Designing a minibinder against a short-chain dehydrogenase

The target was a short-chain dehydrogenase from Pseudomonadota, possibly one domain of a larger protein. The site was a mostly helical surface, rich in aromatic and aliphatic side chains, with several arginines and lysines among them.

Target sequence: MGQALAHRYARAGDKVACVDLDAARANLTRAALPGEGHLALSANVGSDDAMEQVHERIASEWGGVDVLVNNAGIATGGAMVDTTMAEWRNVLEINLLGVVRGCRLFLPGMIAAGRGQVINTASFAGLAGAPSIMSYGVAKAAVVALSEQLRAEVADKGVTVSVLCPAFFRTNLLESWQGDPKLKSFADRMMASSPDTLEGVADRVFAAVERGEFLVLPTRHEPMRWRLKRWFPNLYFKQLLKLVRARGAGH

Starting binder: MTEEEFIALLKALARENDLTDEEYREFRRAAVAEYRRQREENGGDPSADAVFRDLFFGRYGIPF

Predicted starting complex, target first:
Amino acid sequence: MGQALAHRYARAGDKVACVDLDAARANLTRAALPGEGHLALSANVGSDDAMEQVHERIASEWGGVDVLVNNAGIATGGAMVDTTMAEWRNVLEINLLGVVRGCRLFLPGMIAAGRGQVINTASFAGLAGAPSIMSYGVAKAAVVALSEQLRAEVADKGVTVSVLCPAFFRTNLLESWQGDPKLKSFADRMMASSPDTLEGVADRVFAAVERGEFLVLPTRHEPMRWRLKRWFPNLYFKQLLKLVRARGAGH
Amino acid sequence: MTEEEFIALLKALARENDLTDEEYREFRRAAVAEYRRQREENGGDPSADAVFRDLFFGRYGIPF
Repeated sequence: MGQALAHRYARAGDKVACVDLDAARANLTRAALPGEGHLALSANVGSDDAMEQVHERIASEWGGVDVLVNNAGIATGGAMVDTTMAEWRNVLEINLLGVVRGCRLFLPGMIAAGRGQVINTASFAGLAGAPSIMSYGVAKAAVVALSEQLRAEVADKGVTVSVLCPAFFRTNLLESWQGDPKLKSFADRMMASSPDTLEGVADRVFAAVERGEFLVLPTRHEPMRWRLKRWFPNLYFKQLLKLVRARGAGH
Repeated sequence: MTEEEFIALLKALARENDLTDEEYREFRRAAVAEYRRQREENGGDPSADAVFRDLFFGRYGIPF
């Protein structure tokens, strides 16, 4: 997702700072972008110091940013009783506090300028209430809540906020997997069966954030599924339990 | 369940949950499309449970 969005911003004429844990990946992303003036930076979004250095470098080179994309994250799965406190801390540190760090560092400049856009990558897992993705689902739900509250704080300060809630689609997300290998295999099969492509999802995301939409559901079926959950919360849970019971009997 | 019986169920669900006419039309369009897709694939009338499962969660289950 991050690379595909970087391409769309670069094609639109923007300078892009490509931030990745792996410096080689950041450089490959930058090298693939059209246009000039792009940056490649290496940082762990779980590190206060690393993110402060990213902010300082961008302030030095560009004076600030117009668009902040908080996209970095790790994937995992597991039930409450199978999820260690170490996994809880790590998932929250990266998937939630990484977004907090980005926002804390870059928002003051946007507010002072009276313009800016914050885009936070959550997941449909943060809306679905599905079992067996406990730490991941909770962290992504917290990003949705953070984004809603942030939107309210900055709306009359010239800053827009979007939160992206895609379902699984064909990506390399599971390369960061740190959970149960059996659940990783199930997630792999779901990604392989998805009707959504990375390029199609990125196109829909880019169009939606350009319109200033807050809740972005860029995968084919999720806008209707979210409406169905809100319209029929009791039927939704009843059907979810049937799926859970069927998996317990077969898995 | 026949398509007529399924549509009657959709109307009852929409009333129970106070859907507006516009919301009902969106719901009905999506649900009937899924009903017909399953009928075509399976060669017979699907159950309401089978339609709602796929409508809510997709053919391969929850997205985890």

The binder had 64 residues, so every residue numbered above 64 belongs to the target. All structures and binding outcomes were computed, and none was measured.

At the start, the binder's first two helices gathered around the target's W231 and F232. Its third helix lay along the stretch from L228 to L243, and its tail reached toward A130, I133 and F168. This design served as the first lead.

The first design combined A30R, R53Y and F56Q, and it ranked far lower. In the lead, A30 on helix 2 touched M224, while on helix 3 R53 touched L243 and F56 lay among L228, F232, L235, Y236 and Q239. The variant could not be placed reliably. A polar glutamine seems a poor match for the greasy surroundings of F56, though any of the mutations could have contributed.

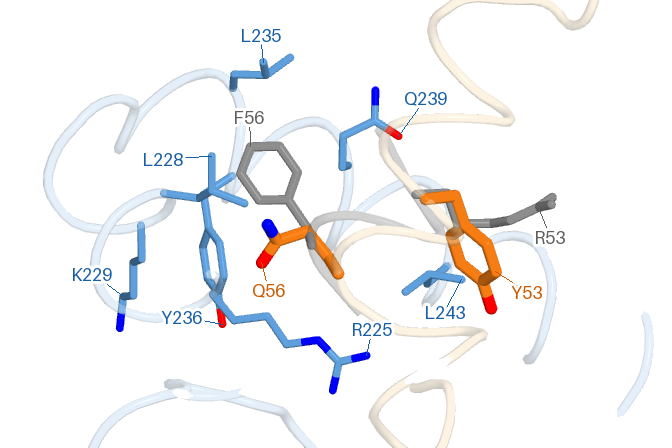
F56Q and R53Y laid onto the earlier pose near L228, Y236, Q239 and L243, with old side chains gray, new ones orange and target residues blue. Each close-up shows one of several predicted models, with close polar atoms joined by dashes; the description keeps to bonds found in a majority of the models.

With R53Q and I62D, the binder was predicted to bind better, and this became the current lead. Q53 traded the contact with L243 for hydrogen bonds to Q239, including its backbone, which suits an amide that can both donate and accept. In the tail, I62 had rested against A130, P131 and L240. D62 instead formed a salt bridge and a backbone hydrogen bond with R225, despite lying near the like-charged E222. F56 also gained a backbone bond to R225 and left F232. Either set of new polar contacts might explain the gain.

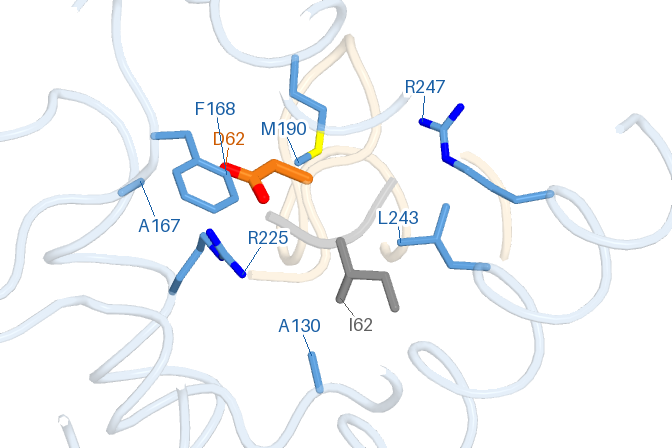
I62D, with the target's A130, M190, R225 and R247.

Pairing F27M with F56E gave a far lower predicted affinity. F27 on helix 2 had met L228, W231 and F232, and F56 had sat against L228, L235 and Y236. The variant's placement was too uncertain to read new contacts, but a charge in that nonpolar patch would probably be costly.

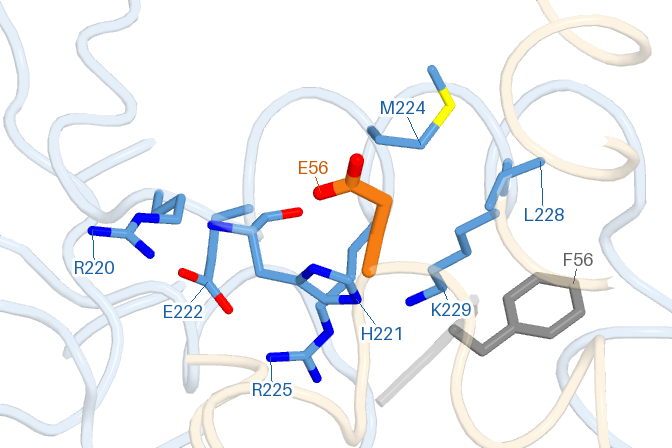
F56E laid onto the earlier pose, near R225, L228 and K229.

The design carrying L19F and F64I ranked far lower. L19, in the loop after helix 1, had touched W231 and F232. The terminal F64 had nestled among A130, I133, F168 and F186, with its backbone bonded to that of A125. No dependable pose emerged. Both mutations kept hydrophobic character, so shape may matter at one or both positions.

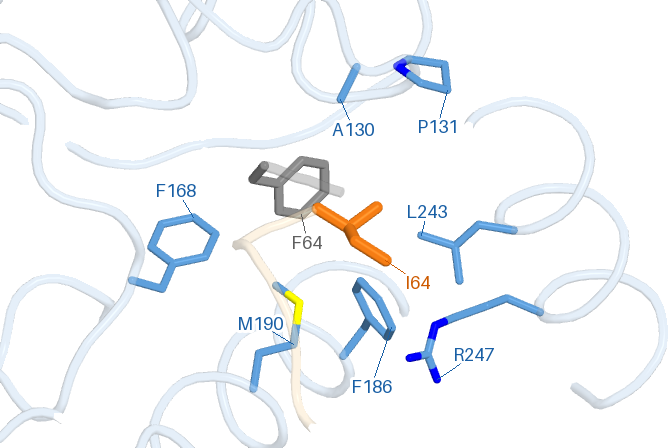
F64I laid onto the earlier pose, near A130, F168 and F186.

Next came D54M, L55Y and D62F, which together were predicted to bind far worse. On helix 3, D54 had made no lasting contact and M54 only grazed R225, while Y55 kept the leucine's contact with L228 and added a backbone bond to R225. F62 gave up the aspartate's bonds to R225 and lay against A130, L240 and R247. The backbone bonds from F56 to R225 and G61 to R247 vanished too, as did A30's contact with M224. A disturbed polar network around the tail is a plausible cause.

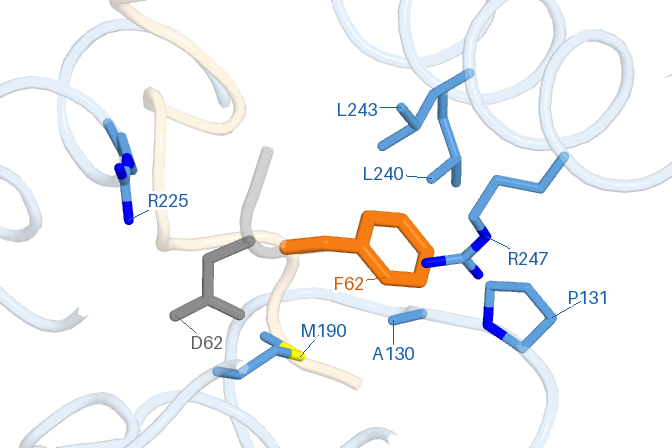
D62F, with the target's A130, R225, L240 and R247.

A design with L13Y, F27A and Y60E ranked higher and became the current lead. Y13 on helix 1 met F232 and L235, as leucine had. A27 lost L228 but still touched W231 and F232, and E60 in the tail stayed against S193, without the tyrosine's backbone bond to R247. Nearby, L10 now reached F232 and N17 reached W231. Removing the bulky ring at 27 may have let helix 1 settle closer, although that mutation was never tested alone.

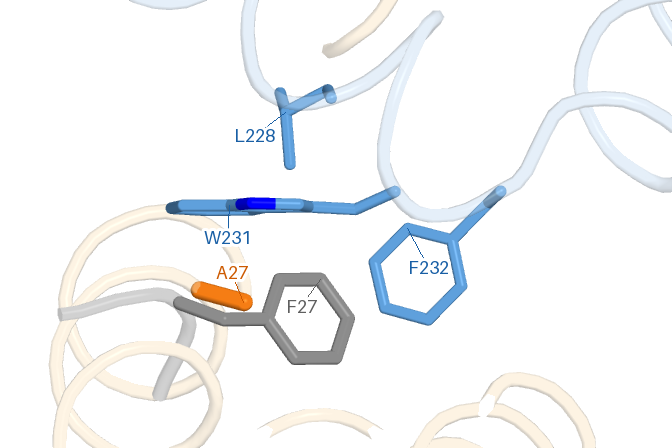
F27A, with the target's L228, W231 and F232.

Predicted affinity was far lower with A14Q and F57I. A14 on helix 1 had brushed F232, whereas Q14 made no stable contact. I57 on helix 3 kept Y236, Q239 and L240 but lost L243, and the hydrogen bonding between Q53 and Q239 was rearranged. A branched side chain may fill this spot less well than a flat ring.

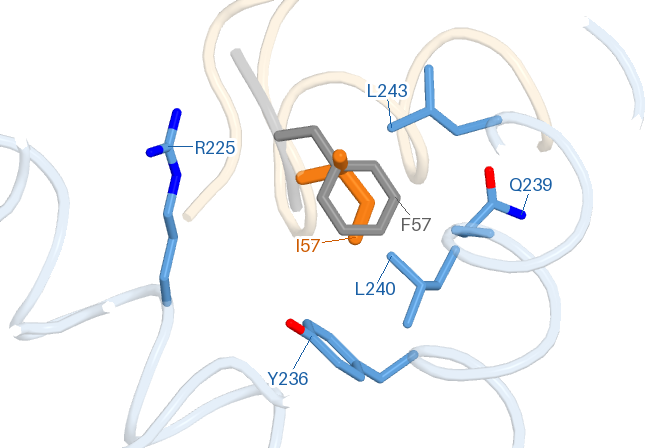
F57I, with the target's Y236, Q239, L240 and L243.

Combining E26M, Q53N and F64M produced a design that ranked lower. M26 on helix 2 still touched R227 and W231, without the salt bridge to R227. N53, shorter than glutamine, lost the hydrogen bonds to Q239. M64 kept I133, F168 and F186 but lost A130, M190 and the backbone bond to A125. Shorter reach at 53 and a looser tail are both reasonable explanations.

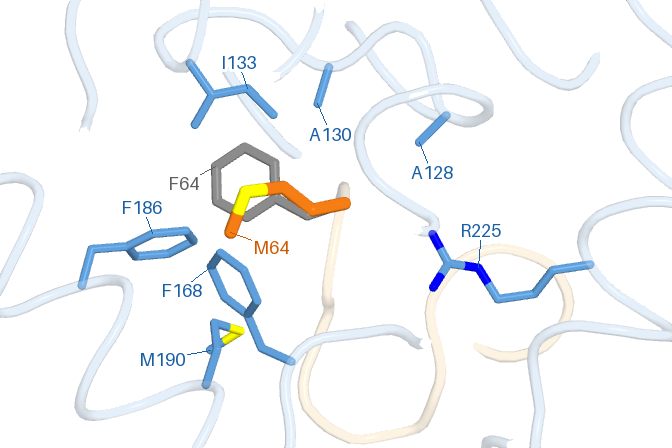
F64M, with the target's A130, I133, F168, F186 and M190.

The helix 3 mutations D49E, Q53N and F57M were predicted to bind far worse as a set. In the lead, D49 formed a salt bridge with K242, D49 and Q53 both hydrogen bonded to Q239, and F57 covered the patch from Y236 to L243. The variant had no trustworthy pose, so which of these interactions mattered most was unclear.

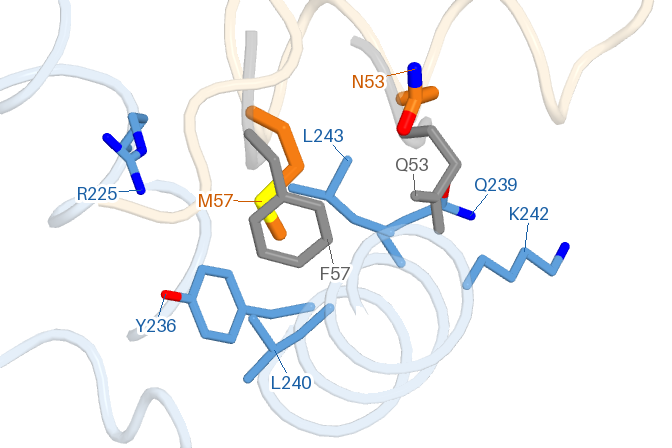
F57M and Q53N, with the target's Y236, Q239, K242 and L243.

Y13F, F52L and Q53H together ranked far lower. F13 kept F232 and L235, and L52 on helix 3 kept L235 and Q239. H53, however, only skimmed Q239 and L243, and L10 slipped off F232. The loss of the glutamine's hydrogen bonds was the clearest change, though it may not explain so large a drop.

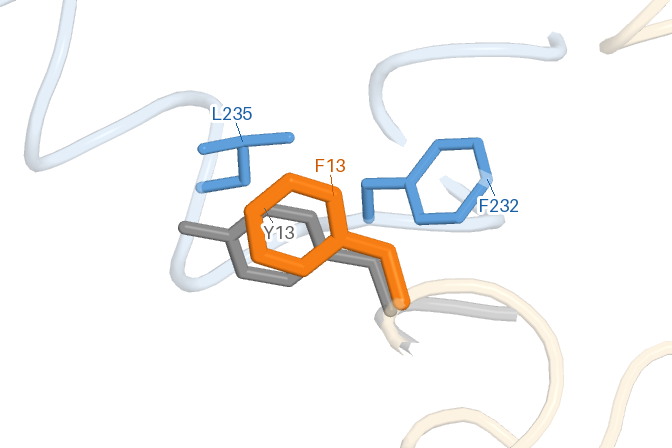
Y13F, with the target's F232 and L235.

For E26D with F52A, predicted affinity was lower. D26 still touched W231 but formed no salt bridge with R227. A52 kept Q239 and lost L235, and L10 again left F232. Trimming a phenyl ring to a methyl group probably left L235 less well covered, though the two mutations were not separated.

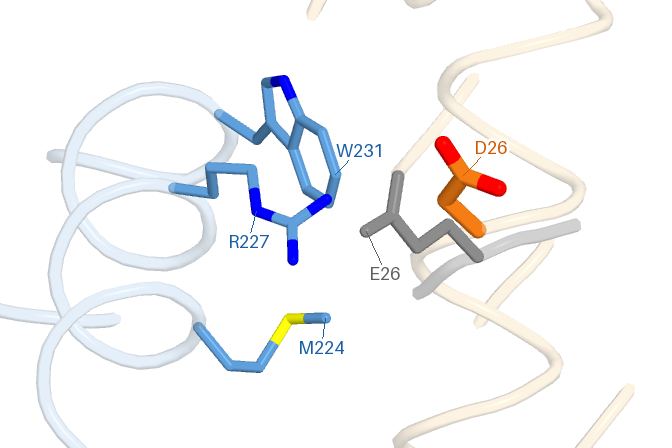
E26D, with the target's M224, R227 and W231.

When A14Q was paired with F56Y, the design ranked far lower. Q14 touched F232 as lightly as alanine had. Y56 kept the phenylalanine's contacts, reached K229 and added hydrogen bonds to the backbone of L228 and F232, while L10 lost F232. These contacts do not explain the result. Burying a hydroxyl may have been costly, but A14Q, which had appeared in an earlier large drop, could equally be responsible.

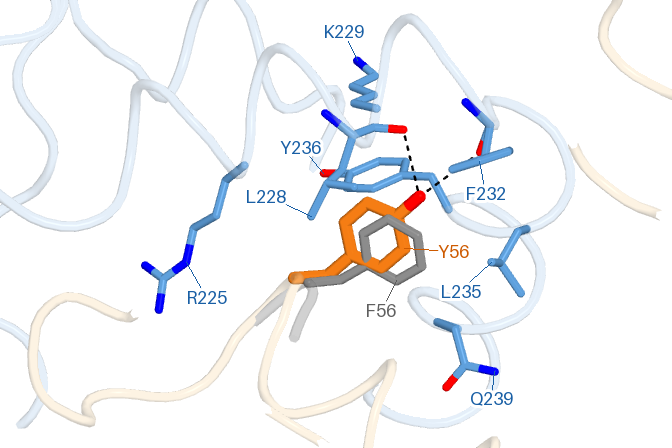
F56Y, with the target's L228, K229, F232 and Y236.

The helix 2 pair E23Q and E26L left predicted affinity about the same, and the current lead was retained. Both new side chains touched W231, as the glutamates had. The salt bridge to R227 and L10's contact with F232 disappeared, which suggests that neither was essential and that neither alone explained the earlier drops.

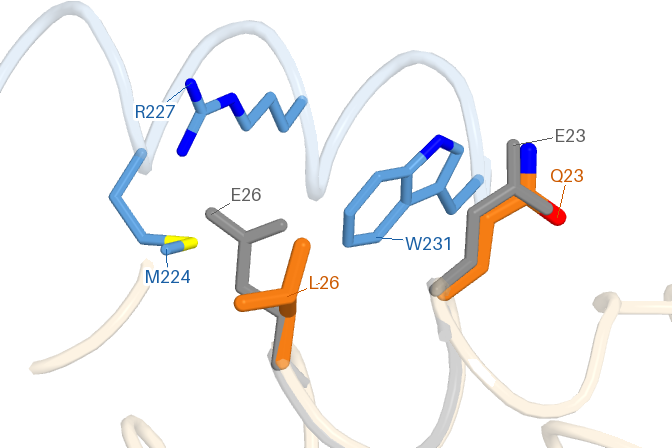
E26L and E23Q, with the target's M224, R227 and W231.

A design bearing N17E and Q53S was predicted to bind worse. At the end of helix 1, E17 left W231, kept F232, touched P233 and hydrogen bonded to N234. S53 made only slight contact with Q239, its hydrogen bonds gone. Serine was probably too short to stand in for glutamine, and the new contacts at 17 brought no net gain.

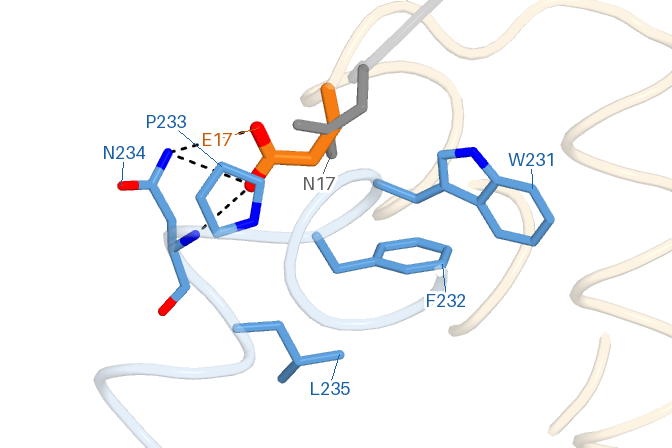
N17E, with the target's W231, F232, P233 and N234.

L10Y with F57L ranked far lower. Y10 on helix 1 still met F232, and L57 had the same partners as the phenylalanine. Elsewhere, N17 lost W231, E60 lost S193, and F56 exchanged Q239 for F232. The mutated residues' own contacts give no explanation, but these shifts hint that the binder sat differently.

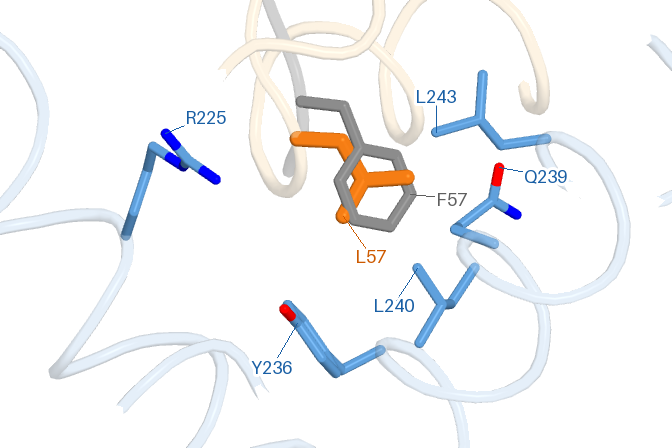
F57L, with the target's Y236, Q239, L240 and L243.

With E34V and D62N, predicted affinity was higher, and the design became the current lead. Position 34 on helix 2 had no lasting target contact before or after. D62 by then showed no salt bridge, and N62 preserved its contact with M190 and its backbone bond to R225. E26 regained close contact with R227. A neutral amide may be easier to bury beside M190 than a carboxylate, but an indirect effect of V34 is also possible.

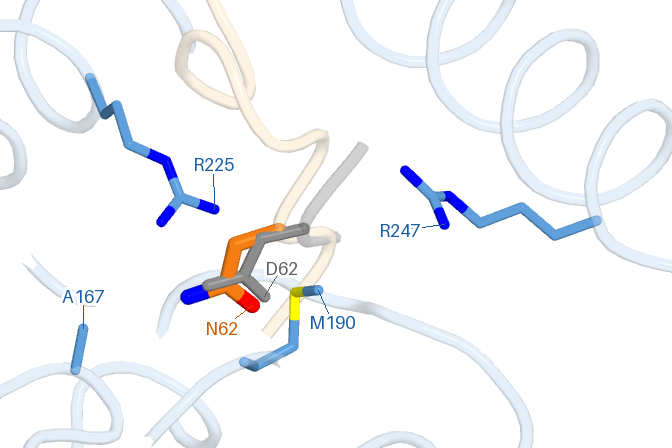
D62N, with the target's A167, M190, R225 and R247.

That design was the best overall and ranked far higher than the start. It carried L13Y, F27A, E34V, R53Q, Y60E and I62N, and its interface was modelled with confidence.

Final binder: MTEEEFIALLKAYARENDLTDEEYREARRAAVAVYRRQREENGGDPSADAVFQDLFFGREGNPF

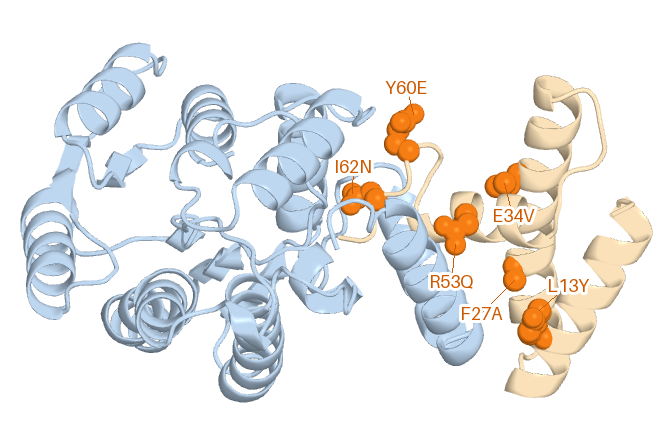
The final complex, with the target pale blue, the binder pale orange and side chains that differ from the start as orange spheres.

Because mutations always came in groups, the lessons for single positions are inferences. The predictions favored a hydrophobic core on helix 3, with phenylalanine at 56 against L228, L235 and Y236, at 57 against Y236, L240 and L243, and at 52 against L235. They also favored phenylalanine at 64, beside I133, F168 and F186. Around W231 and F232, they favored L10, Y13, N17 and L19, with room left by a small alanine at 27. The preferred polar contacts were glutamine at 53 bonding to Q239 and a small polar residue at 62, asparagine in the best design, with a backbone bond to R225. D49 paired with K242, though it was barely tested.

Positions 23 and 26 appeared tolerant, and the salt bridge to R227 looked optional. The predictions argued against replacing F56, F57 or F64, even with similar side chains, against exchanging Q53 for asparagine, histidine or serine, and, less certainly, against glutamine at 14 or an aromatic ring at 62.